# Mutating a nanobody against ribonuclease H

Target, ribonuclease H from Pseudomonadota: MTTEDRVEIYTDGACKGNPGPGGWGALMRYKGKEKELFGGERGTTNNRMEIMAVIRALAALNRPCKVVVYTDSQYVQKGISEWIHGWKARGWKTAAKEPVKNADLWQQLDAERNRHLDVEWRWVKGHAGHEFNERADQLANKGVESV

Starting nanobody, numbered sequentially rather than by an antibody scheme: EVQLVESGGGVVQPGGSLRLSCAASGFRYRVYDFYWYRQAAGIERELIASISLTGYTYYVDSVKGRFTISRDNSENTMYLQMNSLRAEDTGLYYCAREPGIDIDPDGKITRSPIYWGQGTLVTVSS

Folding the sequences together gives this model.
């Protein structure tokens, strides 16, 4: 499996408290070149920052691309691979007819992934052995410190 | 083509109010942060307020409590409500959108320039 024609995106979110000051980070790599993205937000949660990191990286690409996104977030993994289908079918309500938590960000993520030519998802287990996800974690922490 | 067009500037007395608008076109408005900058004569353009895609706002101390940034995603427009205006608020006001990332087929990954409007002049004088 090759990713040479794909933009590699490594994301992480961080938050000091839930809720509290939070940050998101993304490392974008293409053909050996890199760009770093990060930002912060007060009064947020870790789960929101995990989604935000992916939204921000995908939106930053000026044109549709083939991308691969690496994240260690089970929340993002479950949302994209399992929950989103039901949410869209129910108009962004849970089975109990309550608003989906973080629906605002999930709707943005869905729109951004559909804008691109192809989005491949790779789920990583923690940061161990993943140099670029460790860098994304560092960027997320820079985001926390910026607020 | 990314376009940002400011409007609403003018002459106002100290203590007065103005509302600036920034109409955006040529890009997906909802997923970007937006900024207001101002430039007084002989001074570098300075950030005064920002609003994130989720509505999170930031203000520099000199305008906090007097200015309010807002966005209307349905109209692709950002606003700056300016109250209790002072002589030192005189200047050229620009809206801005954060830069994006360009991917060149030849293997370049670059940050595009920040996108600016043309500016709208605010003059606070009696």
């Amino acid at each position: 499996m090759t990713t040479e024609d794909r933009v590699e995106i490594y994301t992480d979110g961080a938050c000091k408290g839930n809720p509290g000051p939070g940050g998101w980070g993304a490392l974008m790599r293409y053909k050996g070149k890199e760009k770093e993205l990060f930002g912060g937000e007060r009064g947020t949660t870790n789960n929101r920052m995990e989604i935000m990191a992916v939204i921000r990286a995908l939106a930053a690409l000026n044109r549709p691309c083939k991308v691969v996104v690496y994240t260690d977030s089970q929340y993002v993994q479950k949302g994209i691979s399992e929950w989103i289908h039901g949410w869209k079918a129910r108009g962004w309500k849970t089975a109990a007819k309550e608003p989906v938590k973080n629906a605002d960000l999930w709707q943005q993520l869905d729109a951004e992934r559909n804008r691109h030519l192809d989005v491949e998802w790779r789920w990583v287990k923690g940061h161990a052995g993943h140099e670029f996800n460790e860098r994304a974690d560092q960027l997320a922490n820079k985001g926390v410190e910026s607020v | 083509e990314v376009q940002l067009v400011e409007s609403g500037g003018g002459v106002v007395q100290p203590g007065g109010s103005l509302r600036l608008s920034c109409a955006a076109s040529g890009f997906r408005y909802r997923v970007y942060d937006f900024y207001w900058y101002r430039q007084a004569a002989g001074i570098e353009r300075e950030l005064i307020a920002s609003i994130s895609l989720t509505g999170y706002t930031y203000y520099v101390d000199s305008v906090k409590g007097r200015f309010t940034i807002s966005r209307d995603n349905s109209e692709n427009t950002m606003y700056l409500q300016m109250n209790s205006l002072r002589a030192e608020d005189t200047g050229l006001y620009y809206c801005a959108r954060e830069p994006g990332i360009d991917i060149d087929p030849d293997g370049k990954i670059t940050r595009s320039p920040i996108y600016w409007g043309q500016g709208t002049l605010v003059t606070v004088s009696s």

All structures and effects here are computed predictions, and none has been confirmed by experiment.

## Across the three binding loops

What happens when the starting binder takes Arg28 to Phe, Tyr56 to Arg, Pro105 to Ala and Gly107 to Ala together?

Result: A large predicted loss, so the starting design remains the baseline, the best design so far. Binder Arg28 had formed a salt bridge with target Glu112, and binder Tyr56 had rested against target Glu41 and Arg42. The mutant cannot be placed reliably, and no single mutation can be blamed.

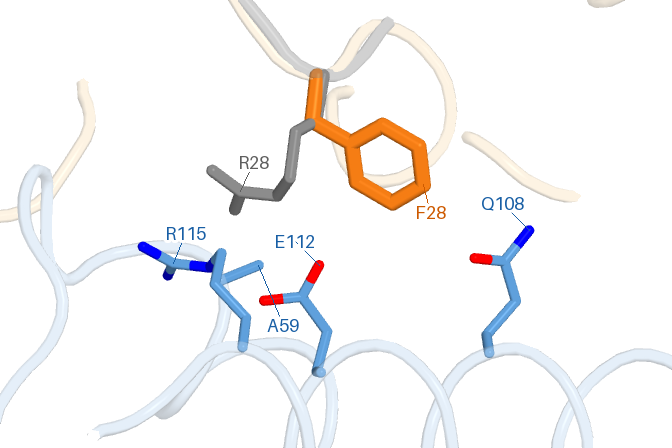
Arg28 to Phe, overlaid on the earlier pose near target Glu112 and Arg115, with the old side chain gray, the new one orange and target residues blue. Here and below, any dashes link polar atoms that lie close in one sampled model; the text follows the consensus of the predictions, so the two can differ.

What does Tyr56 to Glu do in the binder's CDR2?

Result: The mutant outperforms in silico and becomes the baseline. Like the tyrosine, the glutamate lies against target Glu41, but it adds a hydrogen bond to the backbone of target Arg42. That bond and the arginine's positive charge may outweigh repulsion from Glu41.

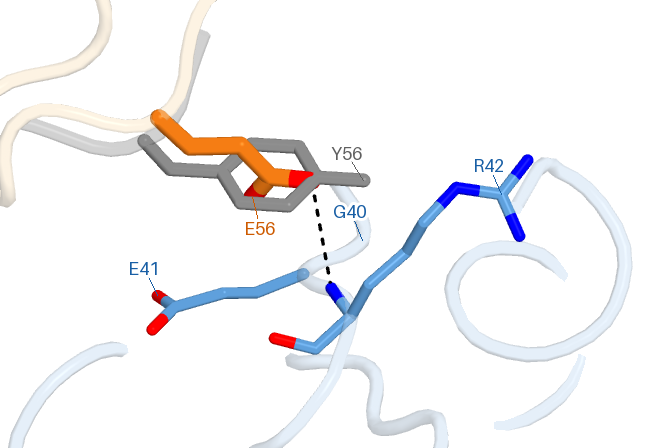
Tyr56 to Glu beside target Gly40, Glu41 and Arg42.

How does Ile109 to Leu fare in CDR3?

Result: A predicted gain, carried forward. Leucine keeps the contacts with target Met28, Tyr30, Glu34 and Lys35 and trades Lys33 for Arg29, while binder Ile103 leaves target Val7 and Leu61. Branching farther from the backbone may fit these target strands better.

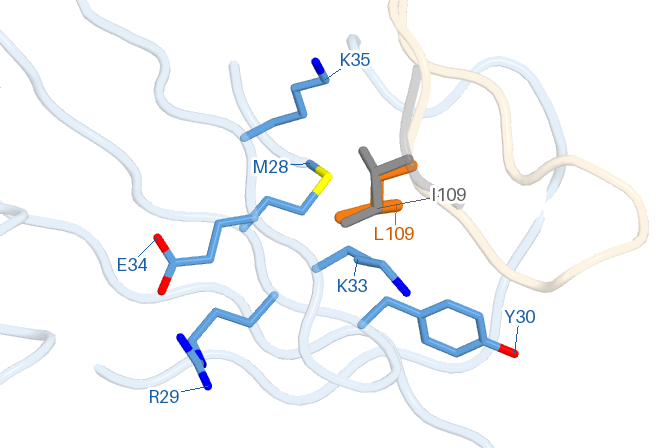
Ile109 to Leu among target Met28, Arg29, Tyr30 and Lys35.

What follows from Leu53 to Asp in CDR2?

Result: It is predicted to destabilize the complex greatly and is dropped. Leucine had nestled against target Met52 and Arg56, and the mutant has no dependable pose. Although aspartate could in principle pair with the arginine, this helical patch seems to need nonpolar contact.

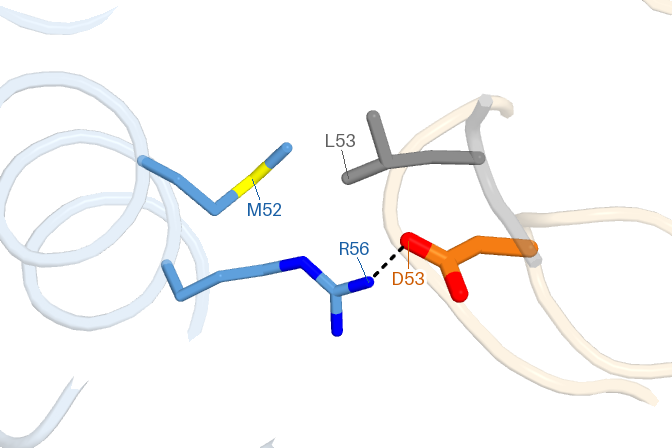
Leu53 to Asp near target Met52 and Arg56.

What about combining Arg30 to Tyr, Asp33 to Gln, Ser52 to Asp and Thr110 to Asp?

Result: The mutant underperforms badly in silico, and the baseline stays. The binder shifts, its residue 33 loses a salt bridge with target Arg56, and its new Asp52 sits by the like-charged target Glu41. Binder residue 30 still touches target Gln108, while binder Asp110 finds no steady partner. The charge changes are plausible causes, but none is isolated.

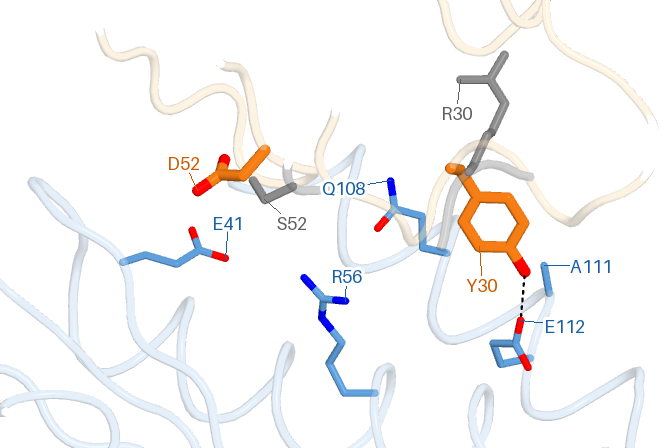
Arg30 to Tyr and Ser52 to Asp, with target Glu41, Arg56 and Gln108.

## CDR2 and the tip of CDR3

What is the effect of Thr54 to Ile in CDR2?

Result: A predicted loss, so threonine stays. Both side chains touch target Glu41, but isoleucine lacks a hydroxyl, which may matter beside an acid. The mutant also loses two baseline contacts: binder Glu56's salt bridge to target Arg42 and binder Arg28's hydrogen bond to target Gln108.

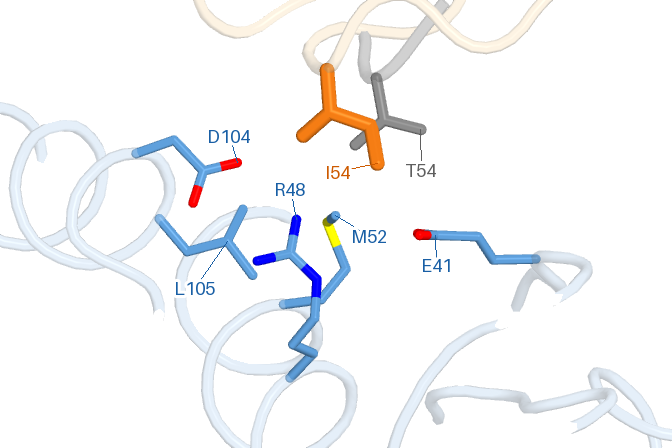
Thr54 to Ile near target Glu41, Arg48 and Met52.

How does the complex respond to Gly107 to Leu in CDR3?

Result: With a large predicted loss, and the mutation is dropped. Glycine had grazed target Tyr30 and Lys31, whereas leucine only brushes target Lys33. Farther off, CDR1 loses contacts with target Gln108 and Ile55. The faint local contacts do not explain so large an effect.

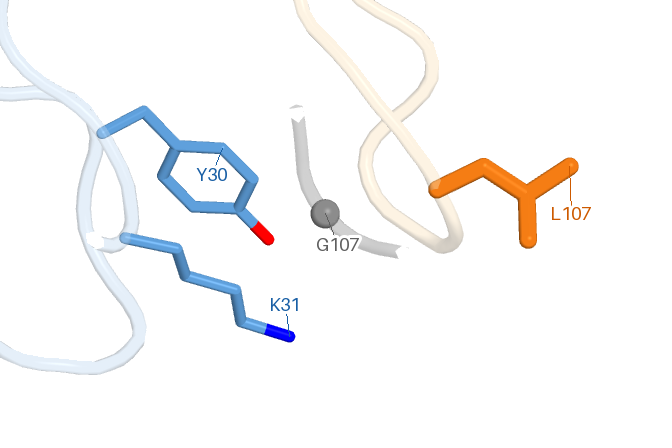
Gly107 to Leu beside target Tyr30 and Lys31.

Back in CDR2, what does Leu53 to Ile do?

Result: The mutant underperforms in silico, so leucine stays. Isoleucine still meets target Met52 but no longer reaches target Arg56. Taken with the aspartate mutant, this suggests that the site depends on shape as well as nonpolar character.

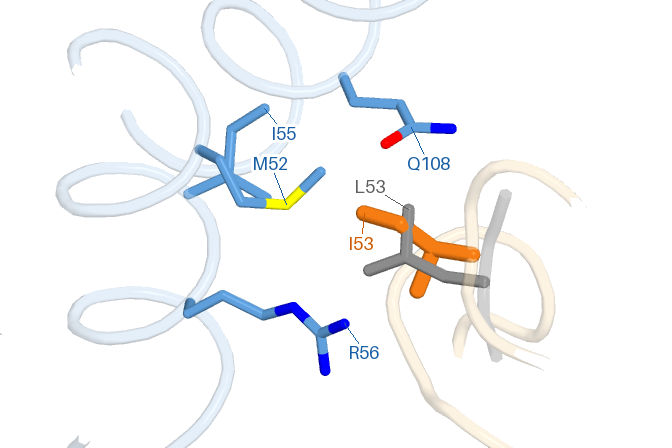
Leu53 to Ile with target Met52, Ile55, Arg56 and Gln108.

And Thr54 to Asn, next door?

Result: It is predicted to destabilize the complex strongly and is not kept. Asparagine hydrogen-bonds to target Glu41, which threonine simply touched, while binder Tyr115 loses its bond to target Asn62. The contacts leave the size of the loss unexplained, though both replacements are larger than threonine, so space may be tight.

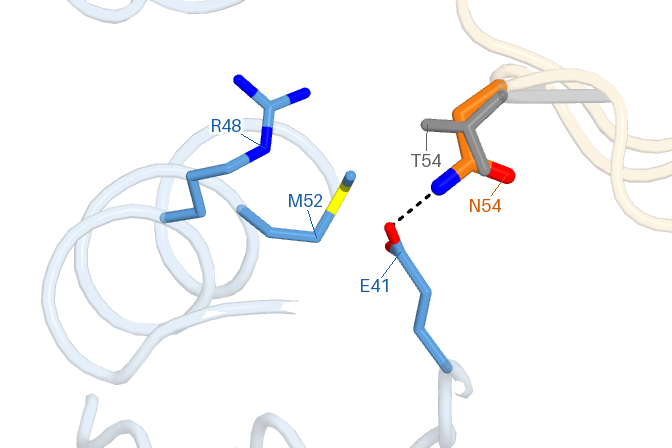
Thr54 to Asn near target Glu41, Arg48 and Met52.

What comes of Ile103 to Phe in CDR3?

Result: A large predicted loss, leaving the baseline as it is. Isoleucine had leaned on target Tyr30, and the mutant gives no trustworthy pose. The rigid aromatic ring may be too bulky for this nonpolar site.

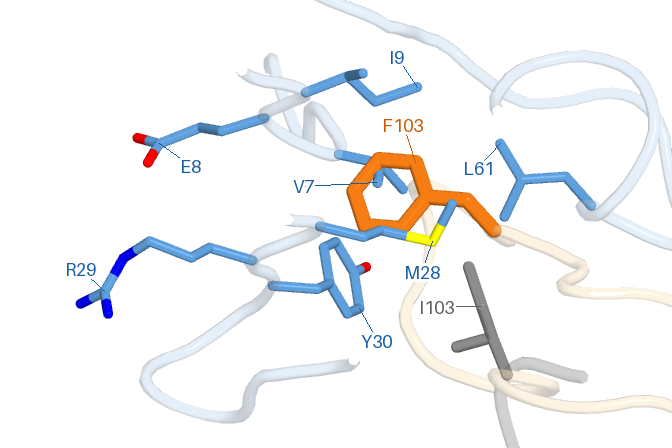
Ile103 to Phe, overlaid on the earlier pose near target Val7, Met28, Tyr30 and Leu61.

How does Lys108 to Asn fare in the same loop?

Result: It is predicted to stabilize the complex and joins the baseline. The lysine had scarcely met target Lys33, whereas asparagine hydrogen-bonds to it. A neutral acceptor probably suits that positive neighbor better than another positive charge. The gain comes even though binder Glu56 loses its salt bridge to target Arg42.

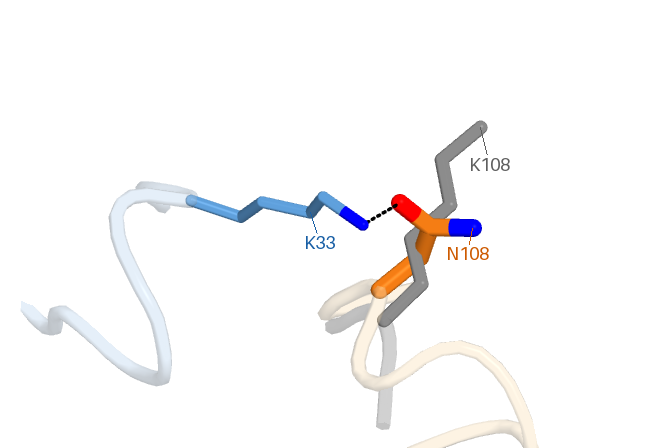
Lys108 to Asn beside target Lys33.

## CDR1 on the helices, CDR3 on the strands

What does Tyr32 to Arg do in CDR1?

Result: A predicted loss, not carried forward. Arginine keeps the hydrogen bond to the backbone of target Ala59 but loses the ring's snug contact with that residue. Neighboring binder residues also lose contacts with target Gln108 and Ile55. A flat ring may seat this loop better than a flexible, charged chain.

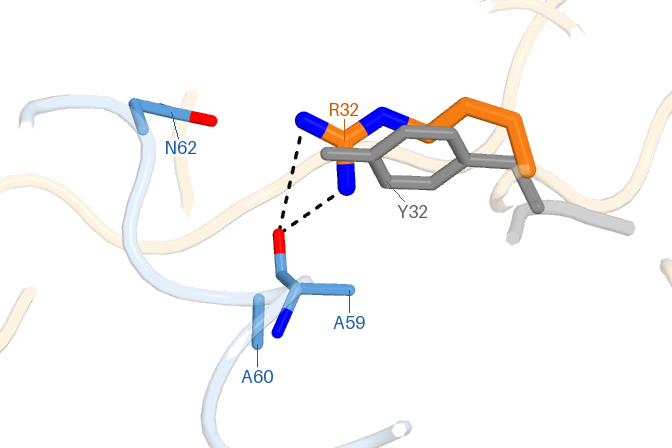
Tyr32 to Arg near target Ala59, Ala60 and Asn62.

What happens with Arg28 to Ile, Arg30 to Ser, Tyr32 to His and Gly107 to Asp together?

Result: The mutant outperforms in silico, and all four mutations enter the baseline. Binder Ile28 exchanges polar bonds to target Gln108 and Glu112 for contact with target Ala111 and Arg115. Binder Ser30 bonds through its backbone to target Gln108, and binder His32 keeps a ring against target Ala59.

In CDR3, Asp107 settles against target Tyr30 and Lys31 and forms a salt bridge with the lysine, which leucine could not do. That pairing may contribute, but the gain belongs to the set.

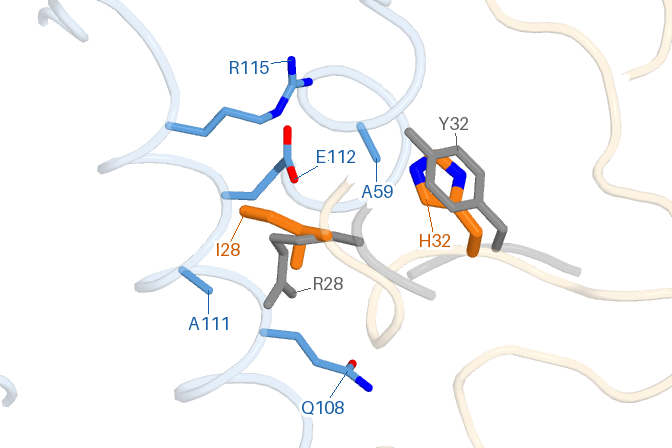
Arg28 to Ile and Tyr32 to His, with target Ala59, Ala111, Glu112 and Arg115.

What happens with Ser30 to Gln, Ile101 to Met, Asp107 to Gln and Leu109 to Gln together?

Result: A large predicted loss, and none is kept. Binder Gln30 retains the bond to target Gln108. Binder Met101 keeps its backbone bonds but no longer fits against target Leu37 and Ala60. The glutamines at 107 and 109 make no lasting contact, and binder Asn108 releases target Lys33. CDR3's looser hold on the strands is the likely cause, though no one mutation is isolated.

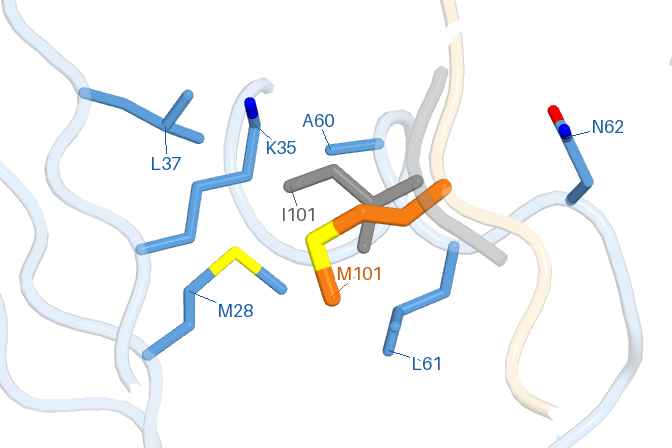
Ile101 to Met among target Met28, Lys35, Leu37 and Ala60.

What does Leu109 to Asp do alone?

Result: The mutant underperforms by a wide margin in silico, so leucine stays. Leucine had spanned target Met28, Arg29, Tyr30, Lys33, Glu34 and Lys35. Aspartate holds none of them steadily, and binder Asp107 loses its close fit too. Despite its positive charges, this surface apparently favors a hydrocarbon side chain.

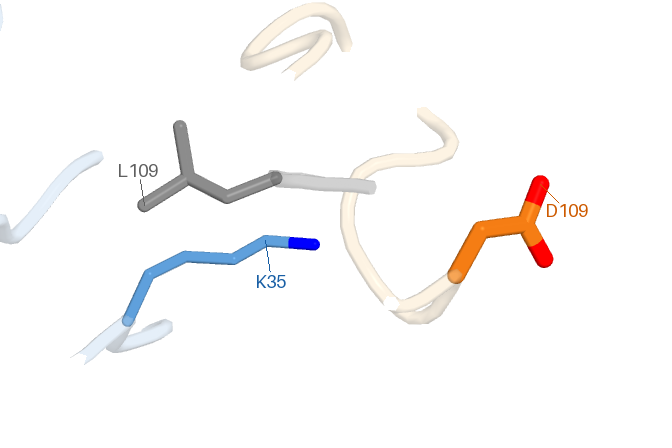
Leu109 to Asp near target Lys35, with the old binder overlaid on the new pose.

Farther along CDR3, what is the effect of Arg111 to Gln?

Result: Essentially no predicted change, and the baseline stands. Arginine only skims target Lys35, Glu36 and Leu37, and glutamine skims Lys35 alone, so there seems to be little to lose.

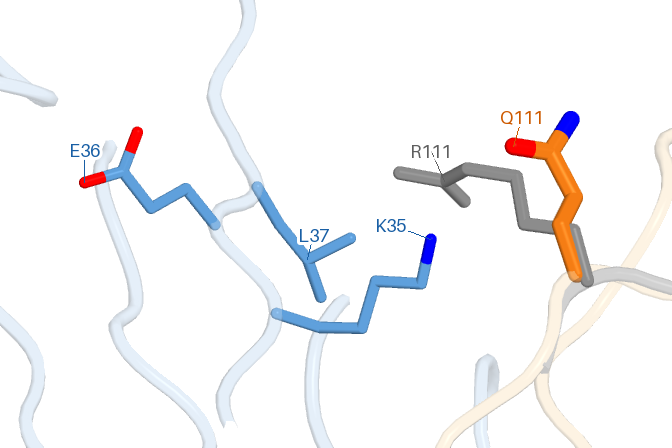
Arg111 to Gln beside target Lys35, Glu36 and Leu37.

And Arg111 to His?

Result: The mutant is about level in silico and is not adopted. Histidine rests against target Lys35 and, as in the glutamine mutant, the backbone of binder Asp106 bonds to target Lys33. These added contacts bring no clear advantage.

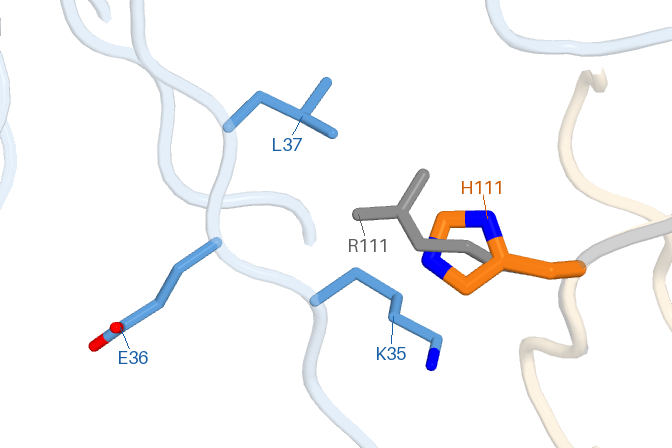
Arg111 to His beside target Lys35, Glu36 and Leu37.

What does Ile28 to Arg, restoring the original CDR1 residue, do?

Result: It is predicted to be roughly neutral, so isoleucine stays. Arginine gives up target Ala111 but regains the hydrogen bond to target Gln108 and the salt bridge with target Glu112. The two sets of contacts appear interchangeable, which suggests that Ile28 did not drive the earlier four-mutation gain.

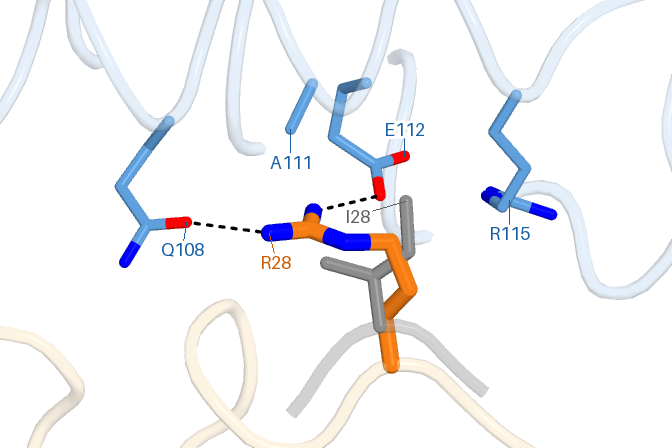
Ile28 to Arg near target Gln108, Ala111, Glu112 and Arg115.

## The whole interface

The best design shows a large predicted gain over the start. It carries Arg28 to Ile, Arg30 to Ser, Tyr32 to His, Tyr56 to Glu, Gly107 to Asp, Lys108 to Asn and Ile109 to Leu.

Its sequence: EVQLVESGGGVVQPGGSLRLSCAASGFIYSVHDFYWYRQAAGIERELIASISLTGETYYVDSVKGRFTISRDNSENTMYLQMNSLRAEDTGLYYCAREPGIDIDPDDNLTRSPIYWGQGTLVTVSS

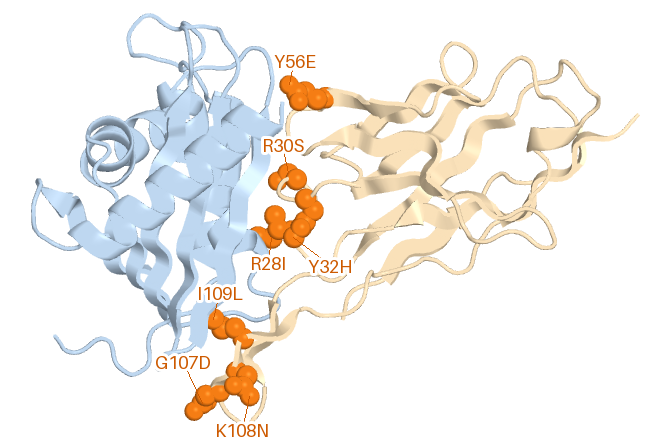
The final complex, with the target pale blue, the binder pale orange and the side chains that differ from the start as orange spheres.

What does this target want from a binder?

The predictions favor aliphatic side chains of particular shapes: binder Leu53 against target Met52 and Arg56, and binder Ile103 and Leu109 around target Tyr30. Binder Ile101 also lies on the strands, and binder Asp33 pairs with target Arg56, though neither is mutated alone.

Around these, the predictions favor polar partners for the target's basic residues: Glu56 near target Arg42, Asn108 at target Lys33 and, less certainly, Asp107 at target Lys31. They also favor a compact threonine at binder position 54 and probably a ring at 32. Position 28 accepts isoleucine or arginine, and 111 tolerates arginine, glutamine or histidine.

In the binder, the predictions argue against aspartate at 53 or 109, isoleucine at 53, larger residues at 54, phenylalanine at 103, leucine at 107 and arginine at 32.